User: A phenylalanine sits among the aliphatic side chains of a largely helical site on my target, an SCP2 domain-containing protein from Agaricales. What does a minibinder need there?

Target: MADDLKVAGFKSSELIALLGAAFKSYSPAEKTSQIKKTNGVFEIVIKNPKGPSPAAQEAIWTIDLKKAGKVTKGKAPTGTKADVTITMDDETFMDLASGKLNGQKAFMTGKLKTKGNIMLATKLDGVLKGTKSKL

Starting binder: SRLARRFAERSDRLIDQVKEPEDYERVYDEISRLTEEEEEEIEGEEEEEEFYMTVGLYYLSLFIRYLAVLKKALQ

The two are predicted to dock like this:
């Protein structure tokens, strides 16, 4: 089920799938707590300009920590406004993940773009807290 | 600006310390403390906007790094 979030050609999707698995493992109380803490909707737009078709050149995920408490593929549904949209290509995401690049440098060089309230990222700290202990 | 640049240099060194999932919470707290210290020096709306943009970008970087470290630990 977490594999629903993986997208061929996007290495970043494997990390996003981990986030999705964490949300599926939440009890109702844990879900309510994270929604209350974060109260925000993130859109993550990942580009792959080397994709073989236009459809293979972009993948979007929505992290809804305002109402639904889940990670889904695609843009935020009609009636749900993304509080922050973060855009970068897959290589940039993986460079951030490996520590080869930091977010400010990515932003300053145009590799990472944001729209909305990037400070919501400060509220993501608890999302994965219980995942390691359950394994 | 000087404030955002100083914050960035200090935060880069902190994020480099995240090697295991257990490092995340400590580094998060250290960056939070650094943010509180440096926000006291903000002068004007332009510097405030630049500073908090930089802070948000560093917390995003930290979270993405954490996902990678956590995934490796779960293998």
């Amino acid at each position: 089920m977490a594999d629903d979030l993986k997208v061929a050609g996007f290495k970043s999707s494997e990390l996003i799938a981990l986030l999705g698995a964490a949300f599926k493992s939440y009890s109702p109380a844990e879900k309510t707590s994270q929604i209350k803490k974060t109260n925000g909707v993130f859109e993550i737009v990942i580009k792959n300009p080397k994709g073989p078709s236009p459809a293979a050149q972009e993948a979007i995920w929505t992290i809804d920590l305002k109402k639904a408490g889940k990670v889904t593929k695609g843009k935020a549904p009609t009636g749900t406004k993304a509080d922050v949209t973060i855009t970068m290509d897959d290589e940039t995401f993986m460079d951030l993940a490996s520590g080869k690049l930091n977010g400010q440098k990515a932003f300053m060089t145009g590799k990472l773009k944001t729209k909305g309230n990037i400070m919501l990222a400060t509220k993501l700290d608890g999302v994965l807290k219980g995942t390691k202990s359950k394994l | 600006s000087r404030l955002a640049r100083r914050f960035a240099e200090r935060s880069d060194r902190l994020i480099d310390q995240v090697k295991e999932p257990e490092d995340y919470e400590r580094v998060y707290d250290e960056i939070s403390r650094l943010t509180e210290e440096e926000e006291e020096e903000i002068e004007g709306e332009e510097e405030e906007e630049e500073f908090y943009m930089t802070v948000g970008l560093y917390y995003l970087s930290l979270f993405i790094r954490y996902l990678a470290v956590l995934k490796k630990a779960l293998q």

Expert: That residue is target Phe107, which meets the binder's third helix. All structures and outcomes here come from computation, not from measurement. Each round makes replacements in the current lead, initially your starting binder. Replaced residues always belong to the binder, and the partners they touch belong to the target.

User: In helix 3, Gly56 grazes target Ile118, Met119 and Ala121, while Tyr59 rests on Ala121 and Thr122. Does Gly56→Leu + Tyr59→Trp weaken binding?

Expert: Yes, it is predicted to, so the starting binder stays. Leu56 meets target Ala121 and Trp59 shifts to Leu124. Binder Glu25 gains a salt bridge to target Lys132, but binder Tyr28 loses its hydrogen bond to the Thr122 backbone. The combined bulk may displace the helices.

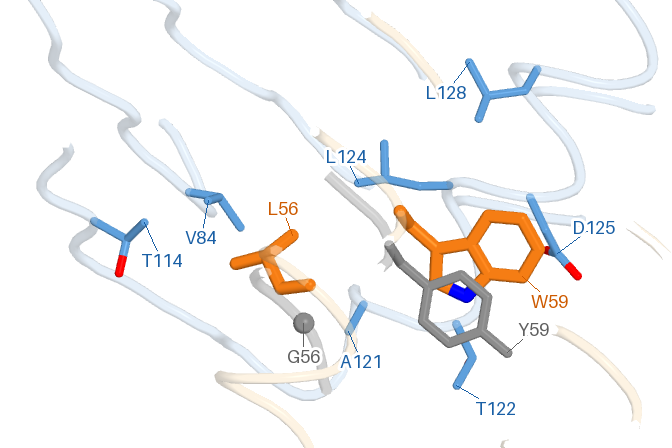
Gly56→Leu + Tyr59→Trp, with old side chains gray and new ones orange, near target Ala121, Thr122 and Leu124 in blue. Dashes in these pictures mark polar contacts in a single prediction; some don't hold up in repeat predictions, and the text doesn't count them.

User: Ile64, in helix 3, sits against target Phe93, Leu96 and Ala97. What happens to binding in the Ile64→Arg variant?

Expert: Predicted binding drops sharply, and the replacement is discarded. No reliable bound arrangement emerges, so its contacts are unknown. Burying a long, charged side chain in this hydrophobic patch is probably too costly.

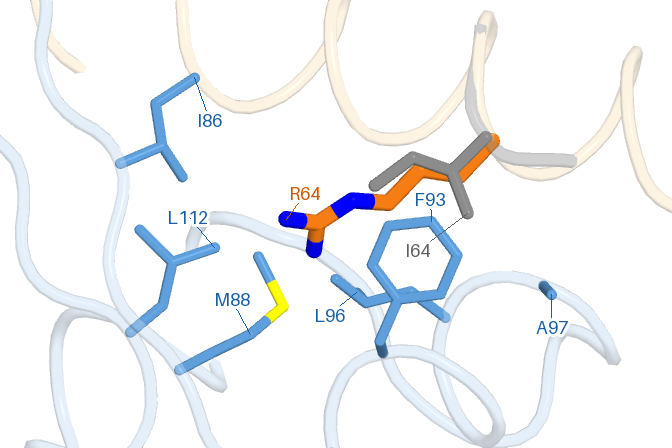
Ile64→Arg, laid onto the earlier design's pose, near target Phe93, Leu96 and Ala97.

User: Toward opposite ends of helix 3, Tyr52 touches target Met119 and Lys71 touches Leu15. Does the Tyr52→Ile + Lys71→Trp variant hold on more tightly?

Expert: Seemingly not; its modelled grip stays similar, and the lead stands. Ile52 keeps target Met119, while Trp71 covers Glu14 and Leu15 without evident benefit.

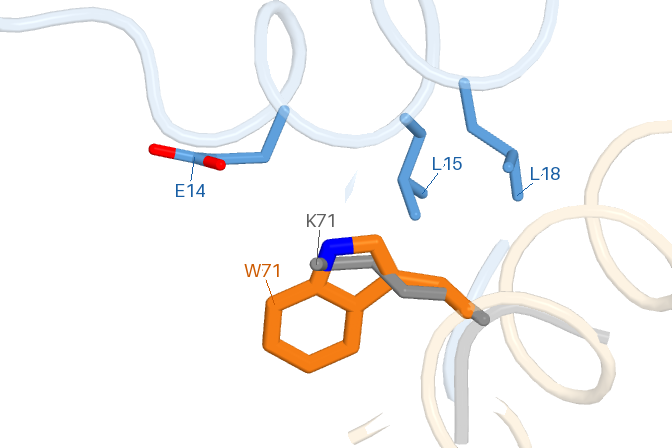
Lys71→Trp beside target Glu14, Leu15 and Leu18.

User: Ala68, in helix 3, touches target Ala97. Comment on whether Ala68→Trp favours or disfavours binding.

Expert: It does neither in the predictions and is not kept. Trp68 spreads over target Met94, Ala97 and Ser98, suggesting room for a large ring but little reward for it.

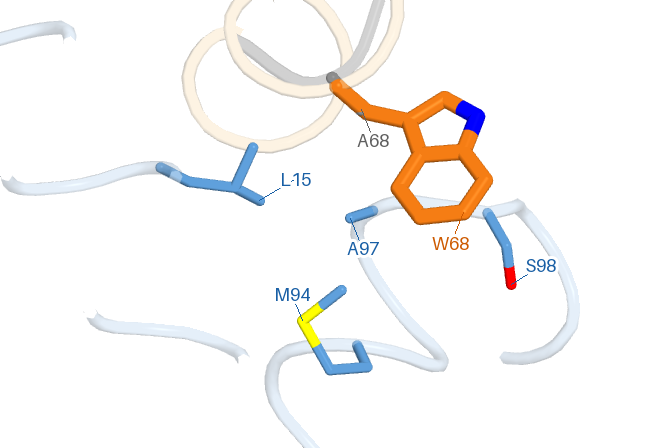
Ala68→Trp beside target Met94, Ala97 and Ser98.

User: Neighbouring Leu67 lies against target Leu15 and Leu128. Does Leu67→Phe weaken binding?

Expert: No, computed binding looks unaffected, and leucine stays. Phe67 keeps those partners and adds target Leu18 and Leu19. This leucine-rich surface seems content with either hydrophobic side chain.

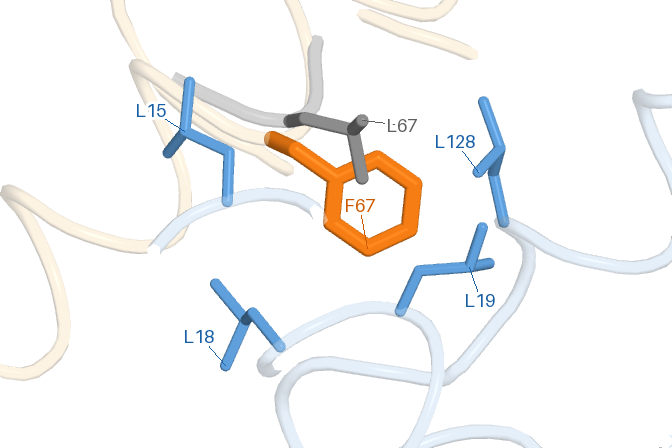
Leu67→Phe among target Leu15, Leu18, Leu19 and Leu128.

User: Ala4, in helix 1, brushes target Gln104, and Met53, in helix 3, leans on Phe107. What happens to binding with Ala4→Asn + Met53→Phe?

Expert: It is predicted to go up, and this variant becomes the current lead. Asn4 still only brushes target Gln104, while Phe53 contacts Phe107 and Ile118. Binder Glu25 also reaches target Lys129. Better hydrophobic packing is one possibility, but the pair does not show which replacement matters.

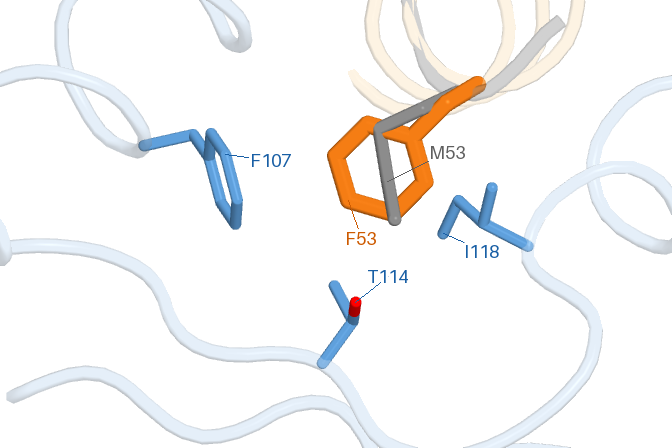
Met53→Phe beside target Phe107, Thr114 and Ile118.

User: Tyr52 still rests on target Met119. Does the Tyr52→Phe variant hold on more tightly?

Expert: Seemingly not; its predicted grip is similar, so tyrosine stays. Phe52 meets the same methionine, which suggests the hydroxyl contributes little.

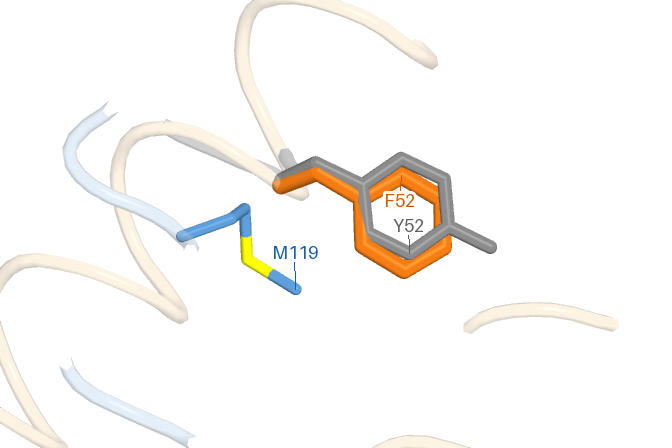
Tyr52→Phe beside target Met119.

User: In helix 1, Ala8 skims target Gln104 and Asp12 hydrogen-bonds to Asn102. In helix 3, Leu57 touches target Gly103 and Phe107. Does Ala8→Tyr + Asp12→Ser + Leu57→Phe favour or disfavour binding?

Expert: It disfavours modelled binding and is dropped. Tyr8 lies against target Asn102, Ser12 keeps the hydrogen bond, and binder Tyr58 loses its hold on that asparagine. Phe57 extends to target Gln104, Leu112, Thr114 and Ile118. The added rings may crowd this region, though no single replacement can be blamed.

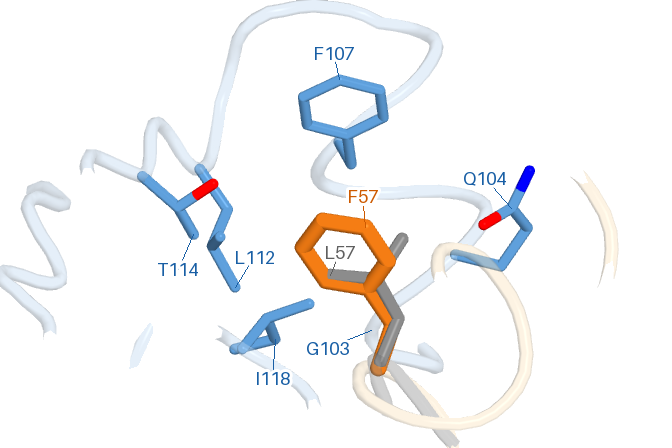
Leu57→Phe among target Gly103, Phe107, Leu112 and Ile118.

User: Tyr58, in helix 3, hydrogen-bonds to target Asn102 and lies against it and Gln104. Does Tyr58→Val weaken binding?

Expert: No, it is predicted to strengthen it, and Val58 joins the current lead. Valine makes no lasting target contact. Elsewhere, binder Ala8 meets target Gln104, binder Phe63 reaches Val127, and binder Glu22 forms a salt bridge with Lys132. Removing the ring may let the binder settle better, outweighing the lost hydrogen bond.

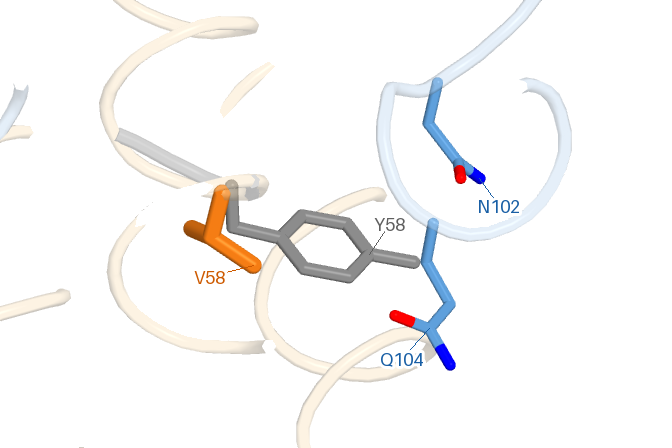
Tyr58→Val near target Asn102 and Gln104.

User: Lys71 now touches target Leu15 and forms a salt bridge with Glu14. What happens to binding in the Lys71→Tyr variant?

Expert: It is expected to stay put, so lysine remains. Tyr71 hydrogen-bonds to target Glu14 and touches Leu15 and Leu18, perhaps an even trade for the charge pair.

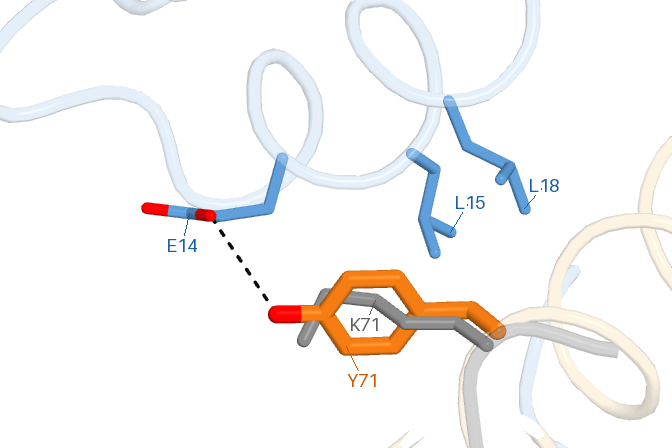
Lys71→Tyr beside target Glu14, Leu15 and Leu18.

User: Phe53 contacts target Phe107 and Ile118, Leu57 contacts Gly103 and Phe107, and Tyr59 contacts Ala121 and Thr122. Does Phe53→Val + Leu57→His + Tyr59→Ser give a tighter hold?

Expert: Seemingly not; the computed grip stays similar, and the lead is unchanged. Val53 keeps target Phe107, and Ser59 keeps Ala121 and Thr122. His57 touches target Phe107, Leu112 and Ile118 and hydrogen-bonds to Thr114. Gains and losses could be cancelling, or these positions may simply be tolerant.

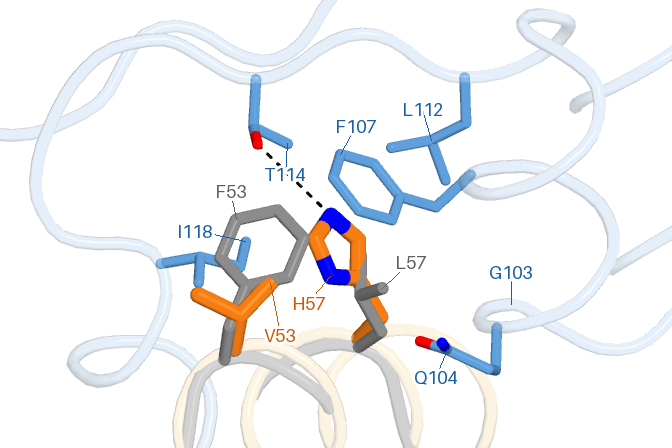
Phe53→Val + Leu57→His near target Phe107, Leu112, Thr114 and Ile118.

User: Tyr52 sits on target Met119, and Phe63, midway along helix 3, meets Leu19, Leu124, Val127 and Leu128. Comment on whether Tyr52→Glu + Phe63→Leu favours or disfavours binding.

Expert: It is predicted to do neither and is set aside. Glu52 still touches target Met119, while Leu63 retains only Leu128. The ring's broad contact at position 63 may be worth less than it looks.

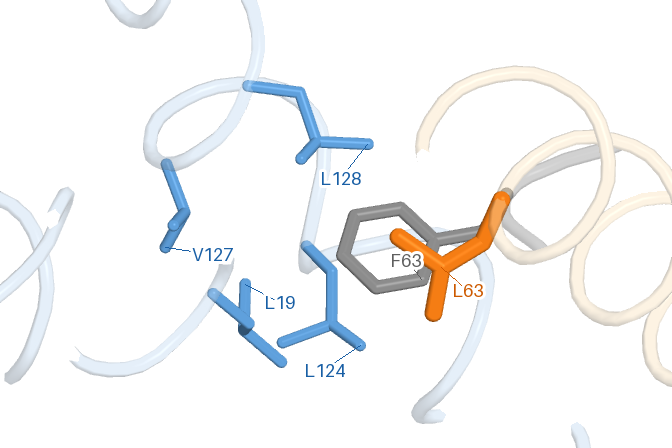
Phe63→Leu near target Leu19, Leu124, Val127 and Leu128.

User: Glu9, in helix 1, has no consistent partner on the target. Does Glu9→Arg weaken binding?

Expert: No, modelled binding looks unaffected, and glutamate stays. Arg9 finds no partner either, so the charge reversal is probably too remote to matter.

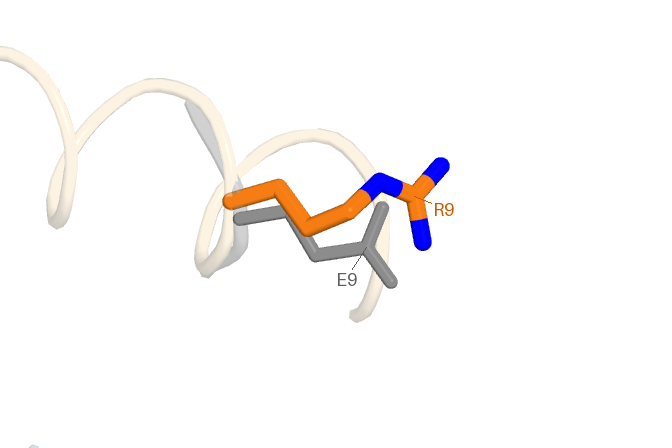
Glu9→Arg, with no target residue close enough to draw.

User: Phe53 rests against target Phe107 and Ile118. What happens to binding with Phe53→Met, which restores the starting residue?

Expert: It likely stays put, according to the predictions, and the lead keeps Phe53. Methionine now reaches the same partners. The ring therefore seems unnecessary in this background, which cautions against crediting it alone for the earlier gain.

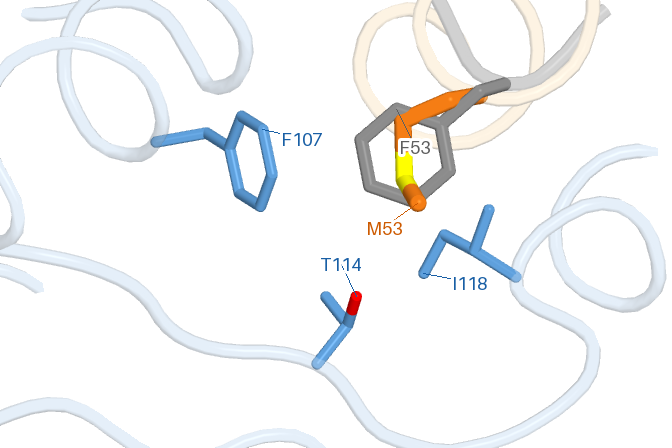
Phe53→Met beside target Phe107, Thr114 and Ile118.

User: Asp12 touches target Asn102. Tyr28, in helix 2, touches target Asp125 and hydrogen-bonds to the Thr122 backbone. Phe63 meets target Leu19, Leu124, Val127 and Leu128. Does the Asp12→Asn + Tyr28→Ser + Phe63→Ala variant hold on more tightly?

Expert: Seemingly yes; predicted binding improves, making this the current lead. Asn12 stays on target Asn102, Ser28 hydrogen-bonds to Asp125, and Ala63 touches only Leu124. Binder Tyr24 gains a hydrogen bond to target Asp125 and contact with Leu128 and Lys129. Smaller side chains may let helix 2 seat better, but the credit belongs to the set.

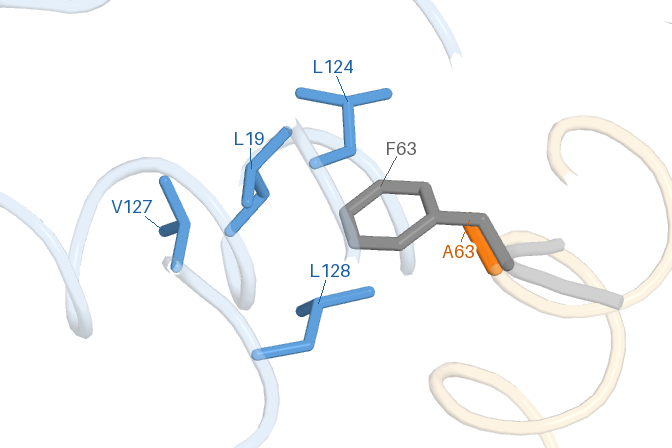
Phe63→Ala near target Leu19, Leu124, Val127 and Leu128.

User: In this lead, Lys71 still pairs with target Glu14 and touches Leu15. Does Lys71→Tyr favour or disfavour binding here?

Expert: It does neither, as modelled, and lysine stays. Tyr71 again hydrogen-bonds to target Glu14 and reaches Leu18, so the trade looks even in both backgrounds.

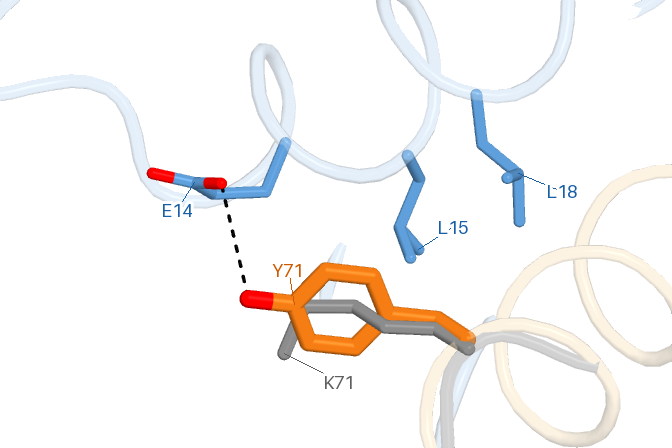
Lys71→Tyr near target Glu14, Leu15 and Leu18.

User: Thr54, in helix 3, makes only glancing contact with target Gln104. Does Thr54→Ala weaken binding?

Expert: No, predicted binding looks unaffected, and threonine is retained. Ala54 is just as marginal, suggesting there is little here to lose.

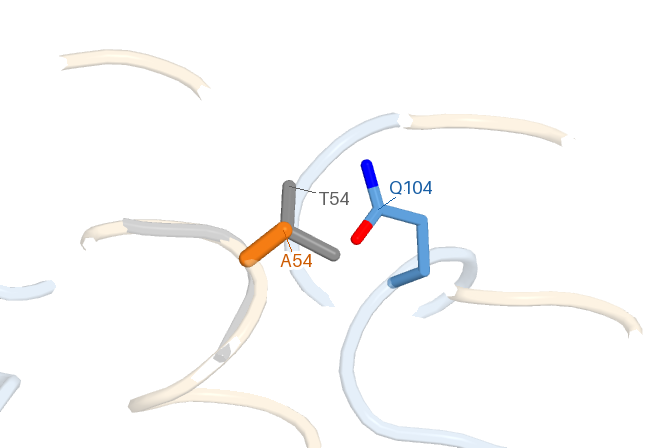
Thr54→Ala near target Gln104.

User: Ser28 hydrogen-bonds to target Asp125, and Ala68 rests on Ala97. What happens to binding with Ser28→Asn + Ala68→Thr?

Expert: It is expected to stay put, and the lead stands. Thr68 adds a hydrogen bond to the target's Ala97 backbone, but Asn28 scarcely reaches Asp125, and binder Tyr24 loses its bond to that aspartate. The polar gain and losses may offset each other.

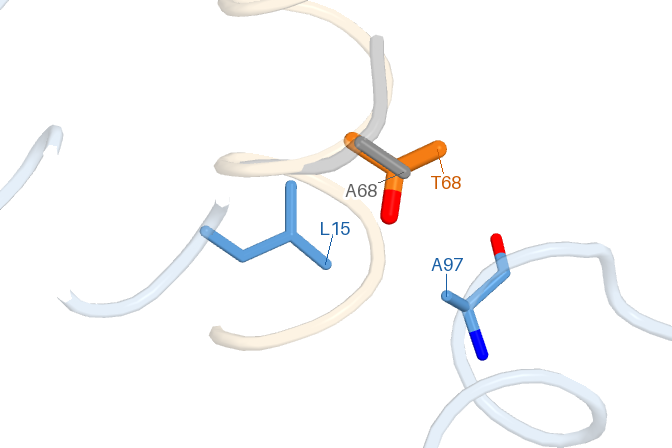
Ala68→Thr near target Leu15 and Ala97.

User: Ile64 remains against target Phe93, Leu96 and Ala97. Does the Ile64→Tyr variant hold on more tightly?

Expert: Seemingly not; its computed grip loosens greatly, so isoleucine stays. Tyr64 keeps those partners and adds target Met88, while binder Arg65 loses its hydrogen bond to the Ala97 backbone. As with arginine, a larger side chain with a polar tip probably fits this hydrophobic patch poorly.

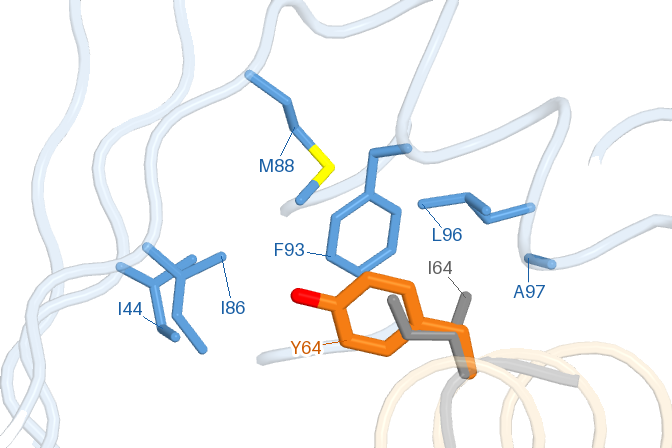
Ile64→Tyr among target Met88, Phe93, Leu96 and Ala97.

User: Which design comes out best overall?

Expert: The current lead, carrying Ala4→Asn + Asp12→Asn + Tyr28→Ser + Met53→Phe + Tyr58→Val + Phe63→Ala. It is predicted to bind far better than the starting binder, with a confidently modelled interface.

Final binder: SRLNRRFAERSNRLIDQVKEPEDYERVSDEISRLTEEEEEEIEGEEEEEEFYFTVGLVYLSLAIRYLAVLKKALQ

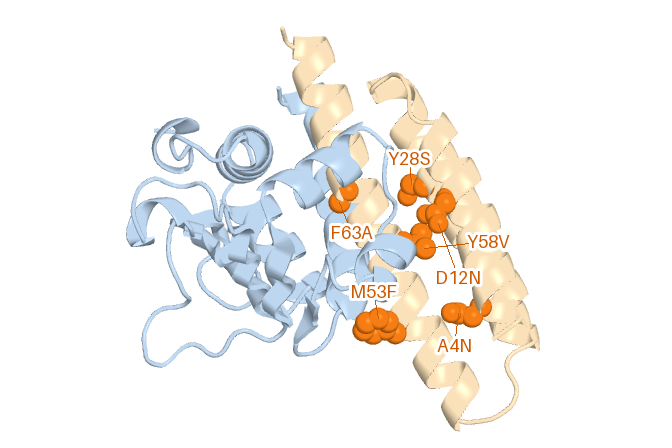
The whole final complex, with the target pale blue, the binder pale orange and side chains that differ from the start as orange spheres.

User: What does this target want from a binder?

Expert: The predictions favour a mostly hydrophobic face on helix 3. Its most sensitive tested position is 64, where compact, nonpolar isoleucine suits target Phe93, Leu96 and Ala97. Phenylalanine or methionine at binder position 53 joins Leu57 in covering target Phe107, and leucine or phenylalanine at 67 covers target Leu15, Leu18 and Leu19.

Polar contacts border that face. Binder Tyr24 and Ser28 hydrogen-bond to target Asp125, and binder Ser61 and Arg65 bond to the target backbone at Gly103 and Ala97. Binder Asp29 pairs with target Lys129, and binder Lys71 with target Glu14, although tyrosine serves as well at 71.

The predictions also favour less bulk in places: valine at binder position 58, and alanine at 63 together with Ser28 and Asn12. Positions 52 and 68 tolerate variety without evident gain. What they disfavour is a large, charged or polar-tipped residue at 64, and the combinations that add bulk at 56 and 59 or at 8 and 57, even when those side chains touch more of the target.